# Fitting a minibinder to a helix-turn-helix protein

The surface this binder covered was a mostly helical patch on a DNA-binding helix-turn-helix protein. Hydrophobic side chains filled its middle, with charged and polar ones around the rim.

Target sequence: MQNIVEFIKEEMSNRGMTYDLLAEKAGTTRQNLWTKLNKNTRPNFETVRKILAALDYDLVVEKKKGAADPGEKEIADFFASTDEEQVSYECVQALFSTMGYSLELKTHKNEENVKQGIDNY

Starting minibinder, 69 residues: MKKYTKEEIERKLRYFMRIMKLMIRIFERVLKSELKTGEINEEEKEEKIKKFMEAMMEAYEDLLEEISQ

Backbone model:
């Protein structure tokens, strides 16, 4: 089972991204970010989503083969409601899994993401 | 002393219930569709409901642990 925190750390390493830089992009402090990734075994869904957005990933709900469509409005309402919710990433993942869905990462890519997101050279 | 005021606890519970209502609505839509198409049978329906309820209970227990600290 892939741990989302380990994925985030691997992505930081692959990109040469420091805790300082990621924290700045996620709108938090280096110390707060370090604590969430190293001392919190069940980070909140909102926290994970914000960190992933700083890494240019969007969380999407994808259906497995044969699963019914989830309703785009209902999914959008869910994502709009998470800012103050006290639900861990693991719990959200588990709830969707019971429906035959997975939380997947998609690069927040338009044609400029690779150029603009990395364009600090 | 207390980490959360009574008002903060009520707000956290209200937001939690809102998200659970959304999840229940999604689950109900999915379940009805799968039954209609024959994708699942009655036994599979009962197992999915059980697993969904267990996942909601775990989320609720996490919230209770947080506000009781």
């Amino acid at each position: 089972m892939q741990n989302i925190v380990e994925f985030i750390k691997e992505e930081m390493s692959n990109r040469g991204m420091t805790y300082d830089l990621l924290a700045e992009k996620a709108g938090t402090t280096r110390q707060n970010l370090w604590t969430k990734l190293n001392k919190n075994t069940r980070p909140n869904f909102e926290t994970v989503r914000k960190i992933l957005a700083a890494l240019d990933y969007d969380l999407v709900v994808e259906k497995k083969k044969g699963a019914a469509d989830p309703g785009e409005k209902e999914i959008a309402d869910f994502f709009a409601s998470t800012d103050e919710e006290q639900v861990s990433y693991e719990c959200v993942q588990a709830l969707f899994s019971t429906m035959g869905y997975s939380l997947e990462l998609k690069t927040h890519k338009n044609e400029e993401n690779v150029k603009q997101g990395i364009d600090n050279y | 002393m207390k980490k959360y005021t009574k008002e903060e606890i009520e707000r956290k519970l209200r937001y939690f219930m809102r998200i659970m209502k959304l999840m229940i609505r999604i689950f109900e839509r999915v379940l009805k569709s799968e039954l209609k198409t024959g994708e699942i049978n009655e036994e599979e329906k009962e197992e999915k409901i059980k697993k969904f309820m267990e996942a909601m209970m775990e989320a609720y227990e996490d919230l209770l642990e947080e506000i009781s600290q």

Two binder helices lay against the patch. The first reached from the target's Gln86 across Phe78 to Tyr101, while the second covered the target's Cys91, Leu95 and Thr98 and met Arg42.

However plausible they look, all the structures and binding effects here were computed, not measured. A script chose the mutations and applied each set to the running best, initially the starting design.

## R11A + F27H + F52M + A59V

On the binder's first helix, Arg11 grazed the target's Glu84 and Phe27 rested on Met99. On the second, Phe52 touched the target's Leu95 and Met99, and Ala59 met Cys91.

With all four replaced, the variant was expected to be a far weaker binder, and it could not be placed reliably on the target. Losing both phenyl rings around Met99 may have been costly, but no mutation was tested alone.

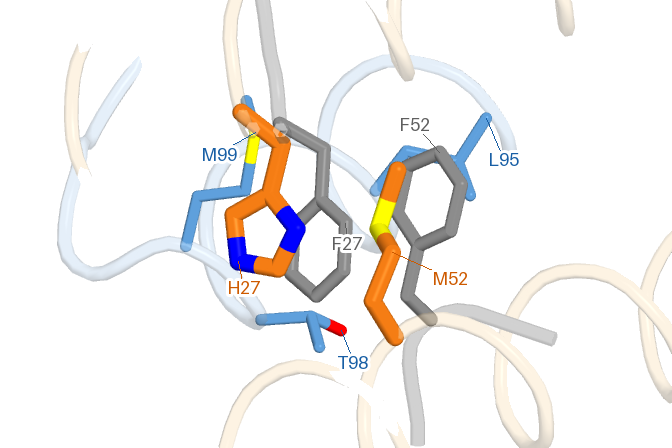
F52M and F27H near the target's Leu95, Thr98 and Met99, with old side chains gray, new ones orange and target residues blue. In every panel, a dashed line is a polar contact in that particular model; the text follows the consensus of the predictions, so the two can differ.

## R18N + A59V

This variant changed the binder's Arg18, which only brushed the target's Ser81, and again put valine in place of Ala59, opposite Cys91.

A much weaker binder was expected, with no dependable bound structure. Because Arg18 made so little contact, the likelier cause was a branched valine crowding the space that alanine had filled, although asparagine could also have destabilized the first helix.

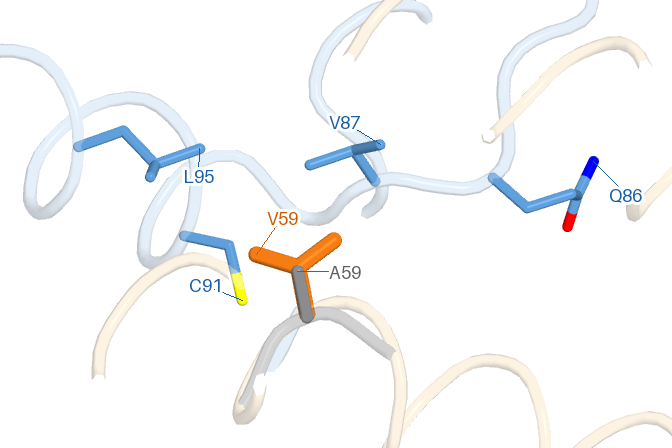
A59V laid onto the earlier design's pose, beside the target's Val87, Cys91 and Leu95.

## Y15N + I26N

Two first-helix residues became asparagine: Tyr15, which lay against the target's Glu84, and Ile26, which bridged its Glu74 and Met99.

The pair was expected to make a weaker binder. Asn15 touched the target's Gln86 instead, and Asn26 kept only Met99. Gains elsewhere, including a hydrogen bond from the binder's Lys48 to the backbone of the target's Thr98, apparently could not offset the smaller, more polar side chains.

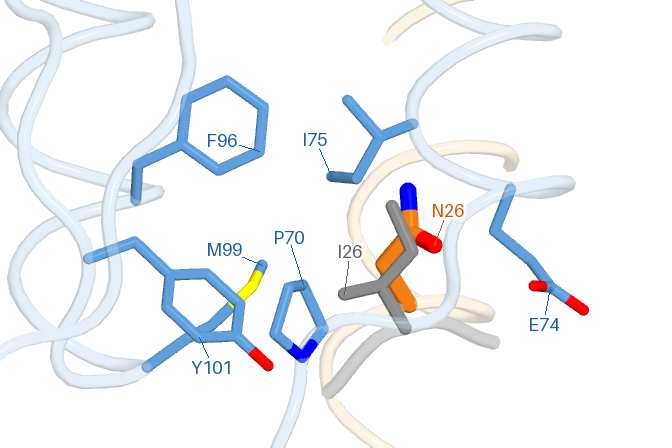
I26N among the target's Glu74, Ile75, Phe96 and Met99.

## F27M + F52L

The binder's Phe27 and Phe52 both leaned on the target's Met99, and Phe52 also on Leu95. Each became a hydrophobic residue without a ring.

This design was expected to bind far more weakly, and its position on the target was uncertain. Greasiness alone seemed insufficient, suggesting that the broad, flat shape of at least one ring mattered.

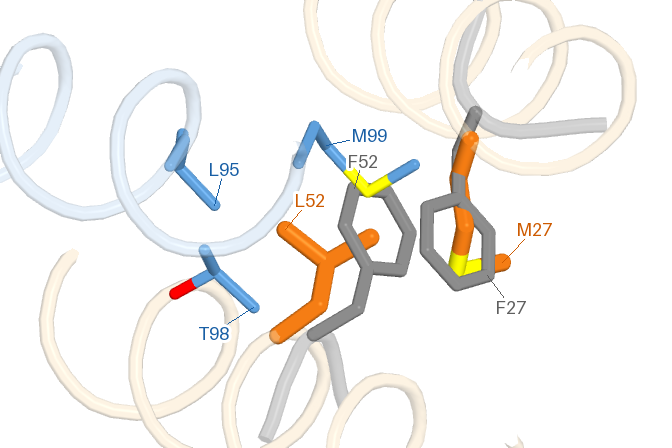
F52L and F27M by the target's Leu95, Thr98 and Met99.

## Y15L

The binder's Tyr15, at the rim against the target's Glu84, was changed to leucine on its own.

The variant was expected to be a stronger binder and became the running best. Leu15 touched both Glu84 and Gln86, and farther along the helix Ile26 gained packing with the target's Phe96, and Arg29 with Glu74. Leucine favors helices, and the benefit may have come from how the whole helix settled.

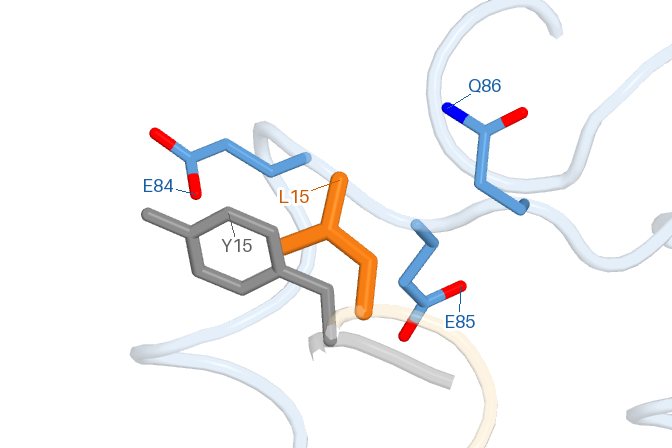
Y15L next to the target's Glu84, Glu85 and Gln86.

## F27Y + V30L

With Leu15 in place, the binder's Phe27, on the target's Met99, gained a hydroxyl. Val30, against the target's Pro70 and Tyr101, grew into leucine.

The expectation was a far weaker binder, and no trustworthy complex emerged. Burying a polar hydroxyl or adding bulk at position 30 could each have disturbed the fit.

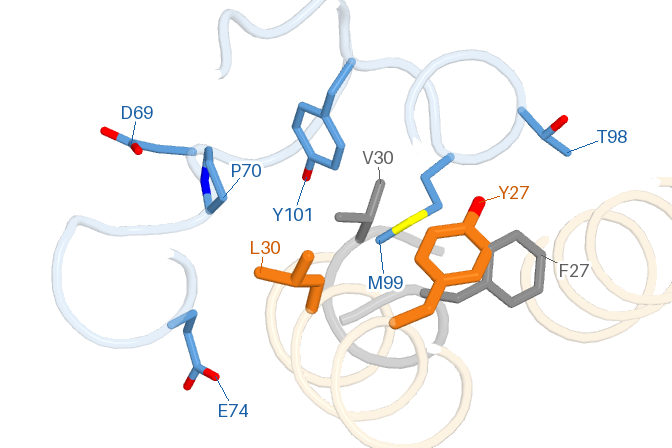
V30L and F27Y with the target's Pro70, Met99 and Tyr101.

## R11L + M23A

In the running best, Arg11 formed a salt bridge with the target's Glu84, while Met23 reached among its Phe78, Val92, Leu95 and Phe96. They became leucine and alanine, respectively.

Predicted binding fell steeply, leaving no reliable placement. Alanine probably left a hole at the hydrophobic center of the interface, though losing the salt bridge may have contributed.

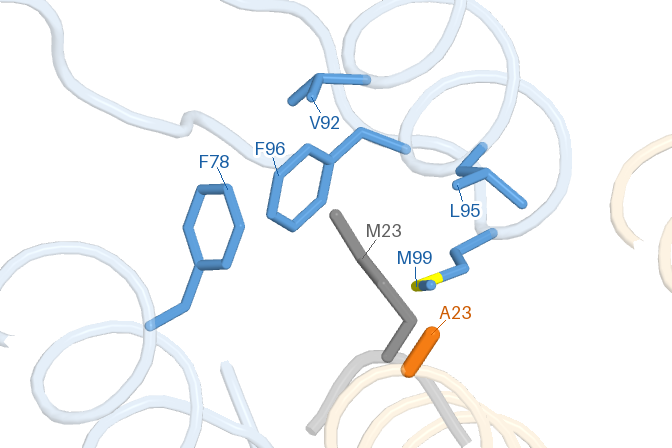
M23A laid onto the earlier design's pose, facing the target's Phe78, Val92, Leu95 and Phe96.

## D62E + E66R

Near the end of the binder's second helix, Asp62 paired with the target's Arg42, and Glu66 had no lasting partner. One mutation lengthened the acid at 62, and the other reversed the charge at 66.

Together they were expected to give a stronger binder, and both were carried forward. Glu62 kept the salt bridge and added hydrogen bonds to the target's Ser88, including its backbone. Arg66 hydrogen-bonded to the target's Asn44 and the backbone of Arg42. Longer side chains likely brought these partners within reach, outweighing a lost hydrogen bond between the binder's Arg29 and the backbone of the target's Pro70.

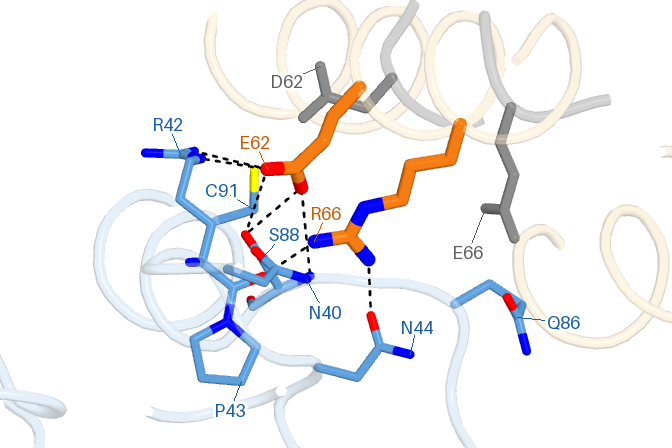
D62E and E66R near the target's Arg42, Asn44 and Ser88.

## F16L + E34Q + E39L + A55S

The binder's Phe16 sat on the target's Val87, and Ala55 on Leu95. The other two sites were peripheral, with Glu34 skimming the target's Met99 and the loop residue Glu39 skimming Ala67 and Ala68.

This combination was expected to be a much weaker binder and had no convincing bound arrangement. Plausible causes were a polar serine against Leu95 and reduced cover over Val87, but the effects could not be separated.

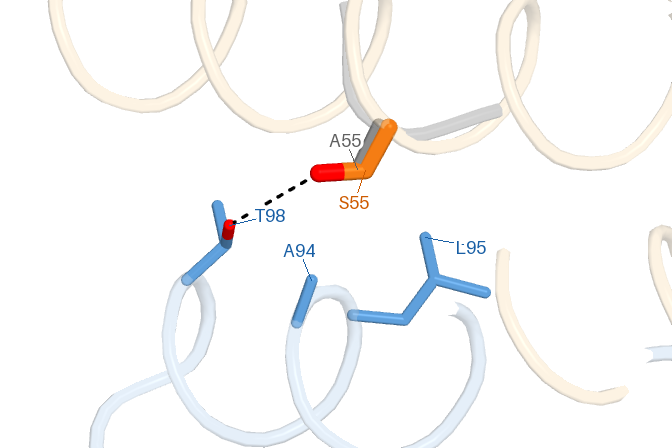
A55S beside the target's Ala94, Leu95 and Thr98.

## L15Y + L22I + R29I + V30A

All four mutations lay on the binder's first helix. Leu15 touched the target's Glu84 and Gln86, and Leu22 made only glancing contact with Asp77, Phe78 and Ser81. Arg29 formed a salt bridge with the target's Glu74, and Val30 met Pro70 and Tyr101.

The result was expected to be a stronger binder and took over as the running best. Ile22 packed against Asp77 and Phe78, Ile29 lay on Glu74, and Ala30 kept Tyr101. The binder's Arg25 gained packing with Glu74, while its Lys51 left the target's Thr98.

The restored Tyr15 held both of leucine's contacts, so leucine was not essential for them. Smaller residues at 29 and 30 may have helped the helix sit closer, but the credit belonged to the set.

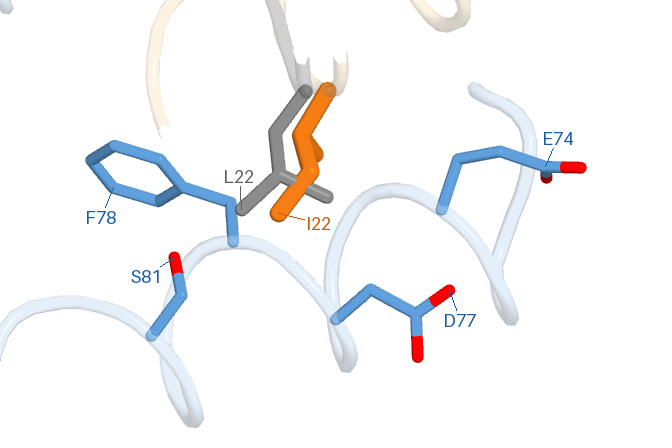
L22I by the target's Asp77, Phe78 and Ser81.

## F52W

The binder's Phe52, lying across the target's Leu95 and Met99, was enlarged to tryptophan.

That one change was expected to make a far weaker binder. Trp52 kept both contacts and added Thr98, but the binder's Ile19, Met23 and Met56 lost the target's Val87, Val92 and Leu95, respectively. The larger ring probably wedged the core apart.

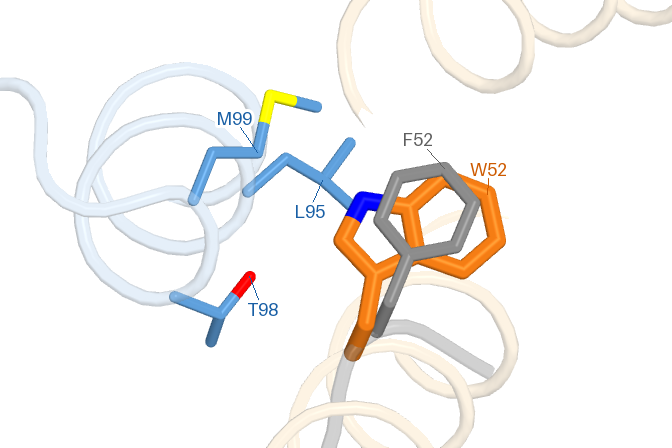
F52W against the target's Leu95, Thr98 and Met99.

## A30L + A55Y

Two binder alanines grew: Ala30, beside the target's Tyr101, and Ala55, over its Leu95.

A far weaker binder was again expected. Leu30 added the target's Pro70 and Met99, and Tyr55 added Ala94 and Thr98. Meanwhile the binder's Met23, Ile26 and Met56 lost the target's Val92, Phe96 and Leu95, respectively. As with tryptophan, extra bulk seemed to buy local contacts at the expense of central ones.

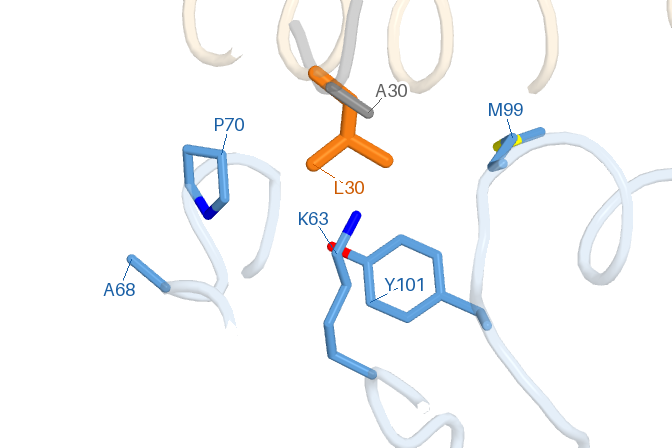
A30L among the target's Pro70, Met99 and Tyr101.

## F52Y + E61K

On the second helix, Phe52 became tyrosine over the target's Leu95 and Met99. Glu61, which made no consistent contact, became lysine.

The variant was expected to be a weaker binder. Tyr52 retained both partners and Lys61 found none, but Met23 again lost the target's Val92, and Met56 its Leu95. The resemblance to F52W suggested that even a hydroxyl strained the fit, though the charge reversal could not be ruled out.

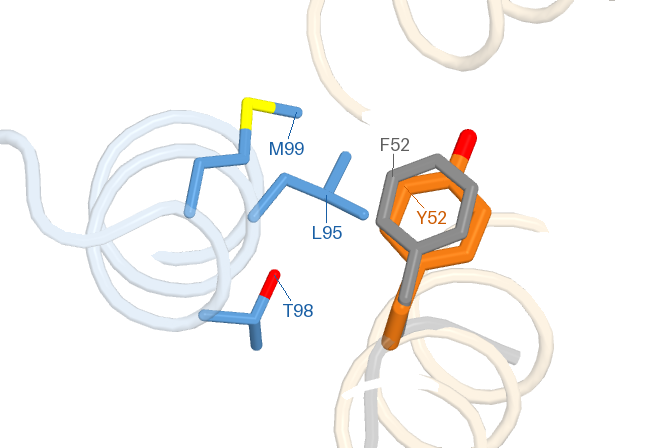
F52Y with the target's Leu95, Thr98 and Met99.

## I19E + E39Q + E62P + R66K

The binder's Ile19 nestled against the target's Phe78 and Val87, and Glu39 lightly touched Gly66. Glu62 and Arg66 held the polar network with the target's Arg42, Asn44 and Ser88.

Replacing them was expected to yield a much weaker binder, and the modelled binding position shifted. Glu19 now met the target's Cys91 and Gln39 its Ala68, while Pro62 and Lys66 had no stable partners. A charge in a hydrophobic site and a proline within a helix were both likely liabilities.

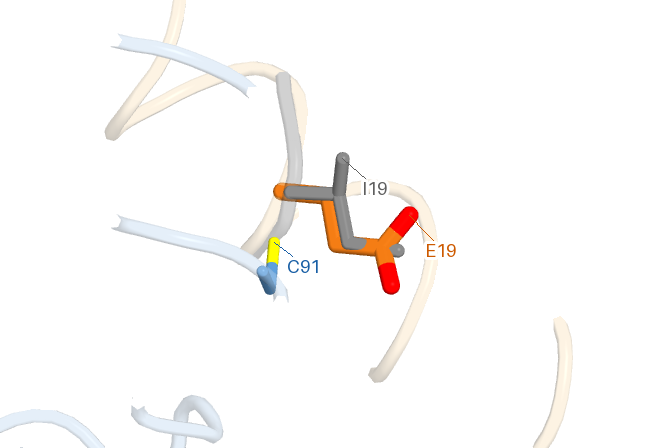
I19E near the target's Cys91, with the old binder laid onto the new pose.

## I22L

The binder's Ile22, against the target's Asp77 and Phe78, was returned to leucine.

Binding was expected to be about the same, so the running best kept isoleucine. Leu22 held Asp77 without Phe78, and the binder's Ile19 picked up the target's Ser81. Either shape seemed acceptable, making L22I an unlikely sole source of the earlier four-mutation gain.

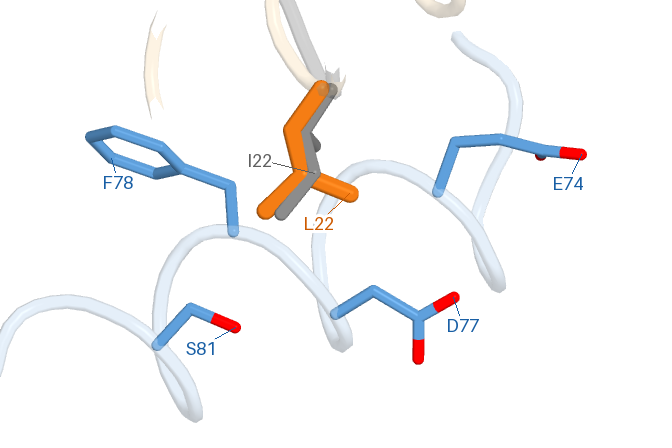
I22L alongside the target's Asp77, Phe78 and Ser81.

## F27S + E39D

The binder's Phe27, on the target's Met99, shrank to serine. In the loop, Glu39, which just reached the target's Gly66, shortened to aspartate.

This variant was expected to be a far weaker binder and sat differently on the target. Ser27 scarcely reached Met99, and Asp39 made no persistent contact. Given the loop's marginal role, the missing ring was the more likely cause.

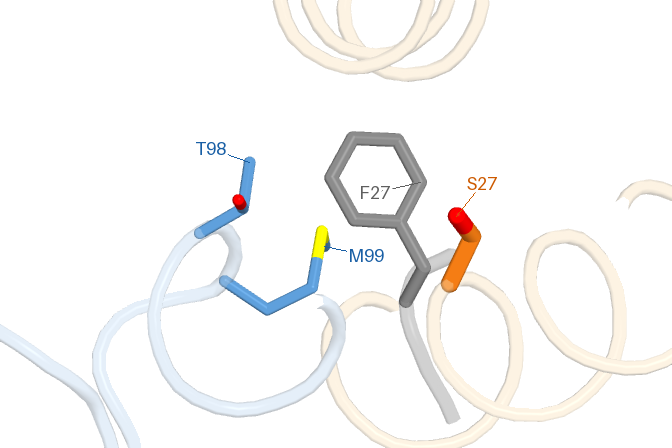
F27S beside the target's Thr98 and Met99.

## The final design: L22I + R29I + V30A + D62E + E66R

The overall best carried these five mutations, with position 15 back at its original tyrosine. It was expected to be a far stronger binder than the starting design, and its interface was predicted with confidence.

Final sequence: MKKYTKEEIERKLRYFMRIMKIMIRIFEIALKSELKTGEINEEEKEEKIKKFMEAMMEAYEELLERISQ

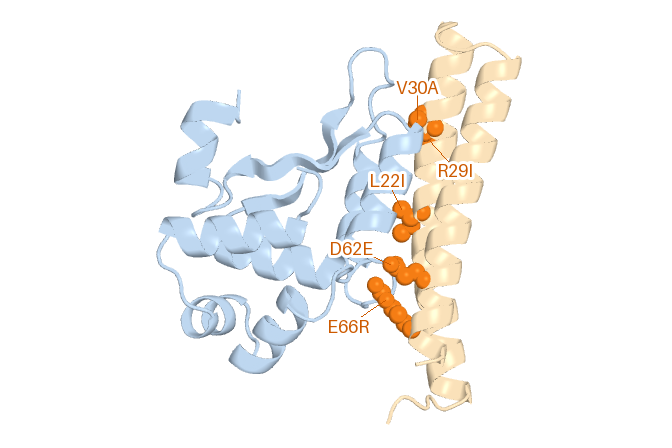
The whole final complex, with the target pale blue, the binder pale orange and the side chains that differ from the start as orange spheres.

## What this target wants from a binder

The predictions favored a closely fitted hydrophobic core. The binder's Phe16, Ile19, Met20, Met23, Ile26 and Met56 covered the target's Phe78, Val87, Val92, Leu95 and Phe96. Around the target's Met99, phenylalanine was preferred at binder positions 27 and 52: every variant that changed either was expected to bind more weakly, though only F52W was tested alone. The best design also had small alanines at 30, 55 and 59, where room appeared limited.

At the rim, the predictions favored long, charged side chains at binder positions 62 and 66, with glutamate and arginine reaching the target's Arg42, Asn44 and Ser88. The binder's Arg25 supplied a salt bridge to the target's Glu74, with Ile29 packed alongside. Position 15 accommodated tyrosine or leucine, and position 22 leucine or isoleucine.

The changes to avoid, judging mostly from combined mutations, were shrinking core residues, making them polar or charged, putting proline in a helix and adding bulk at tight positions. A larger side chain could touch more of the target and still give a weaker predicted binder when its neighbors lost their hold on the core.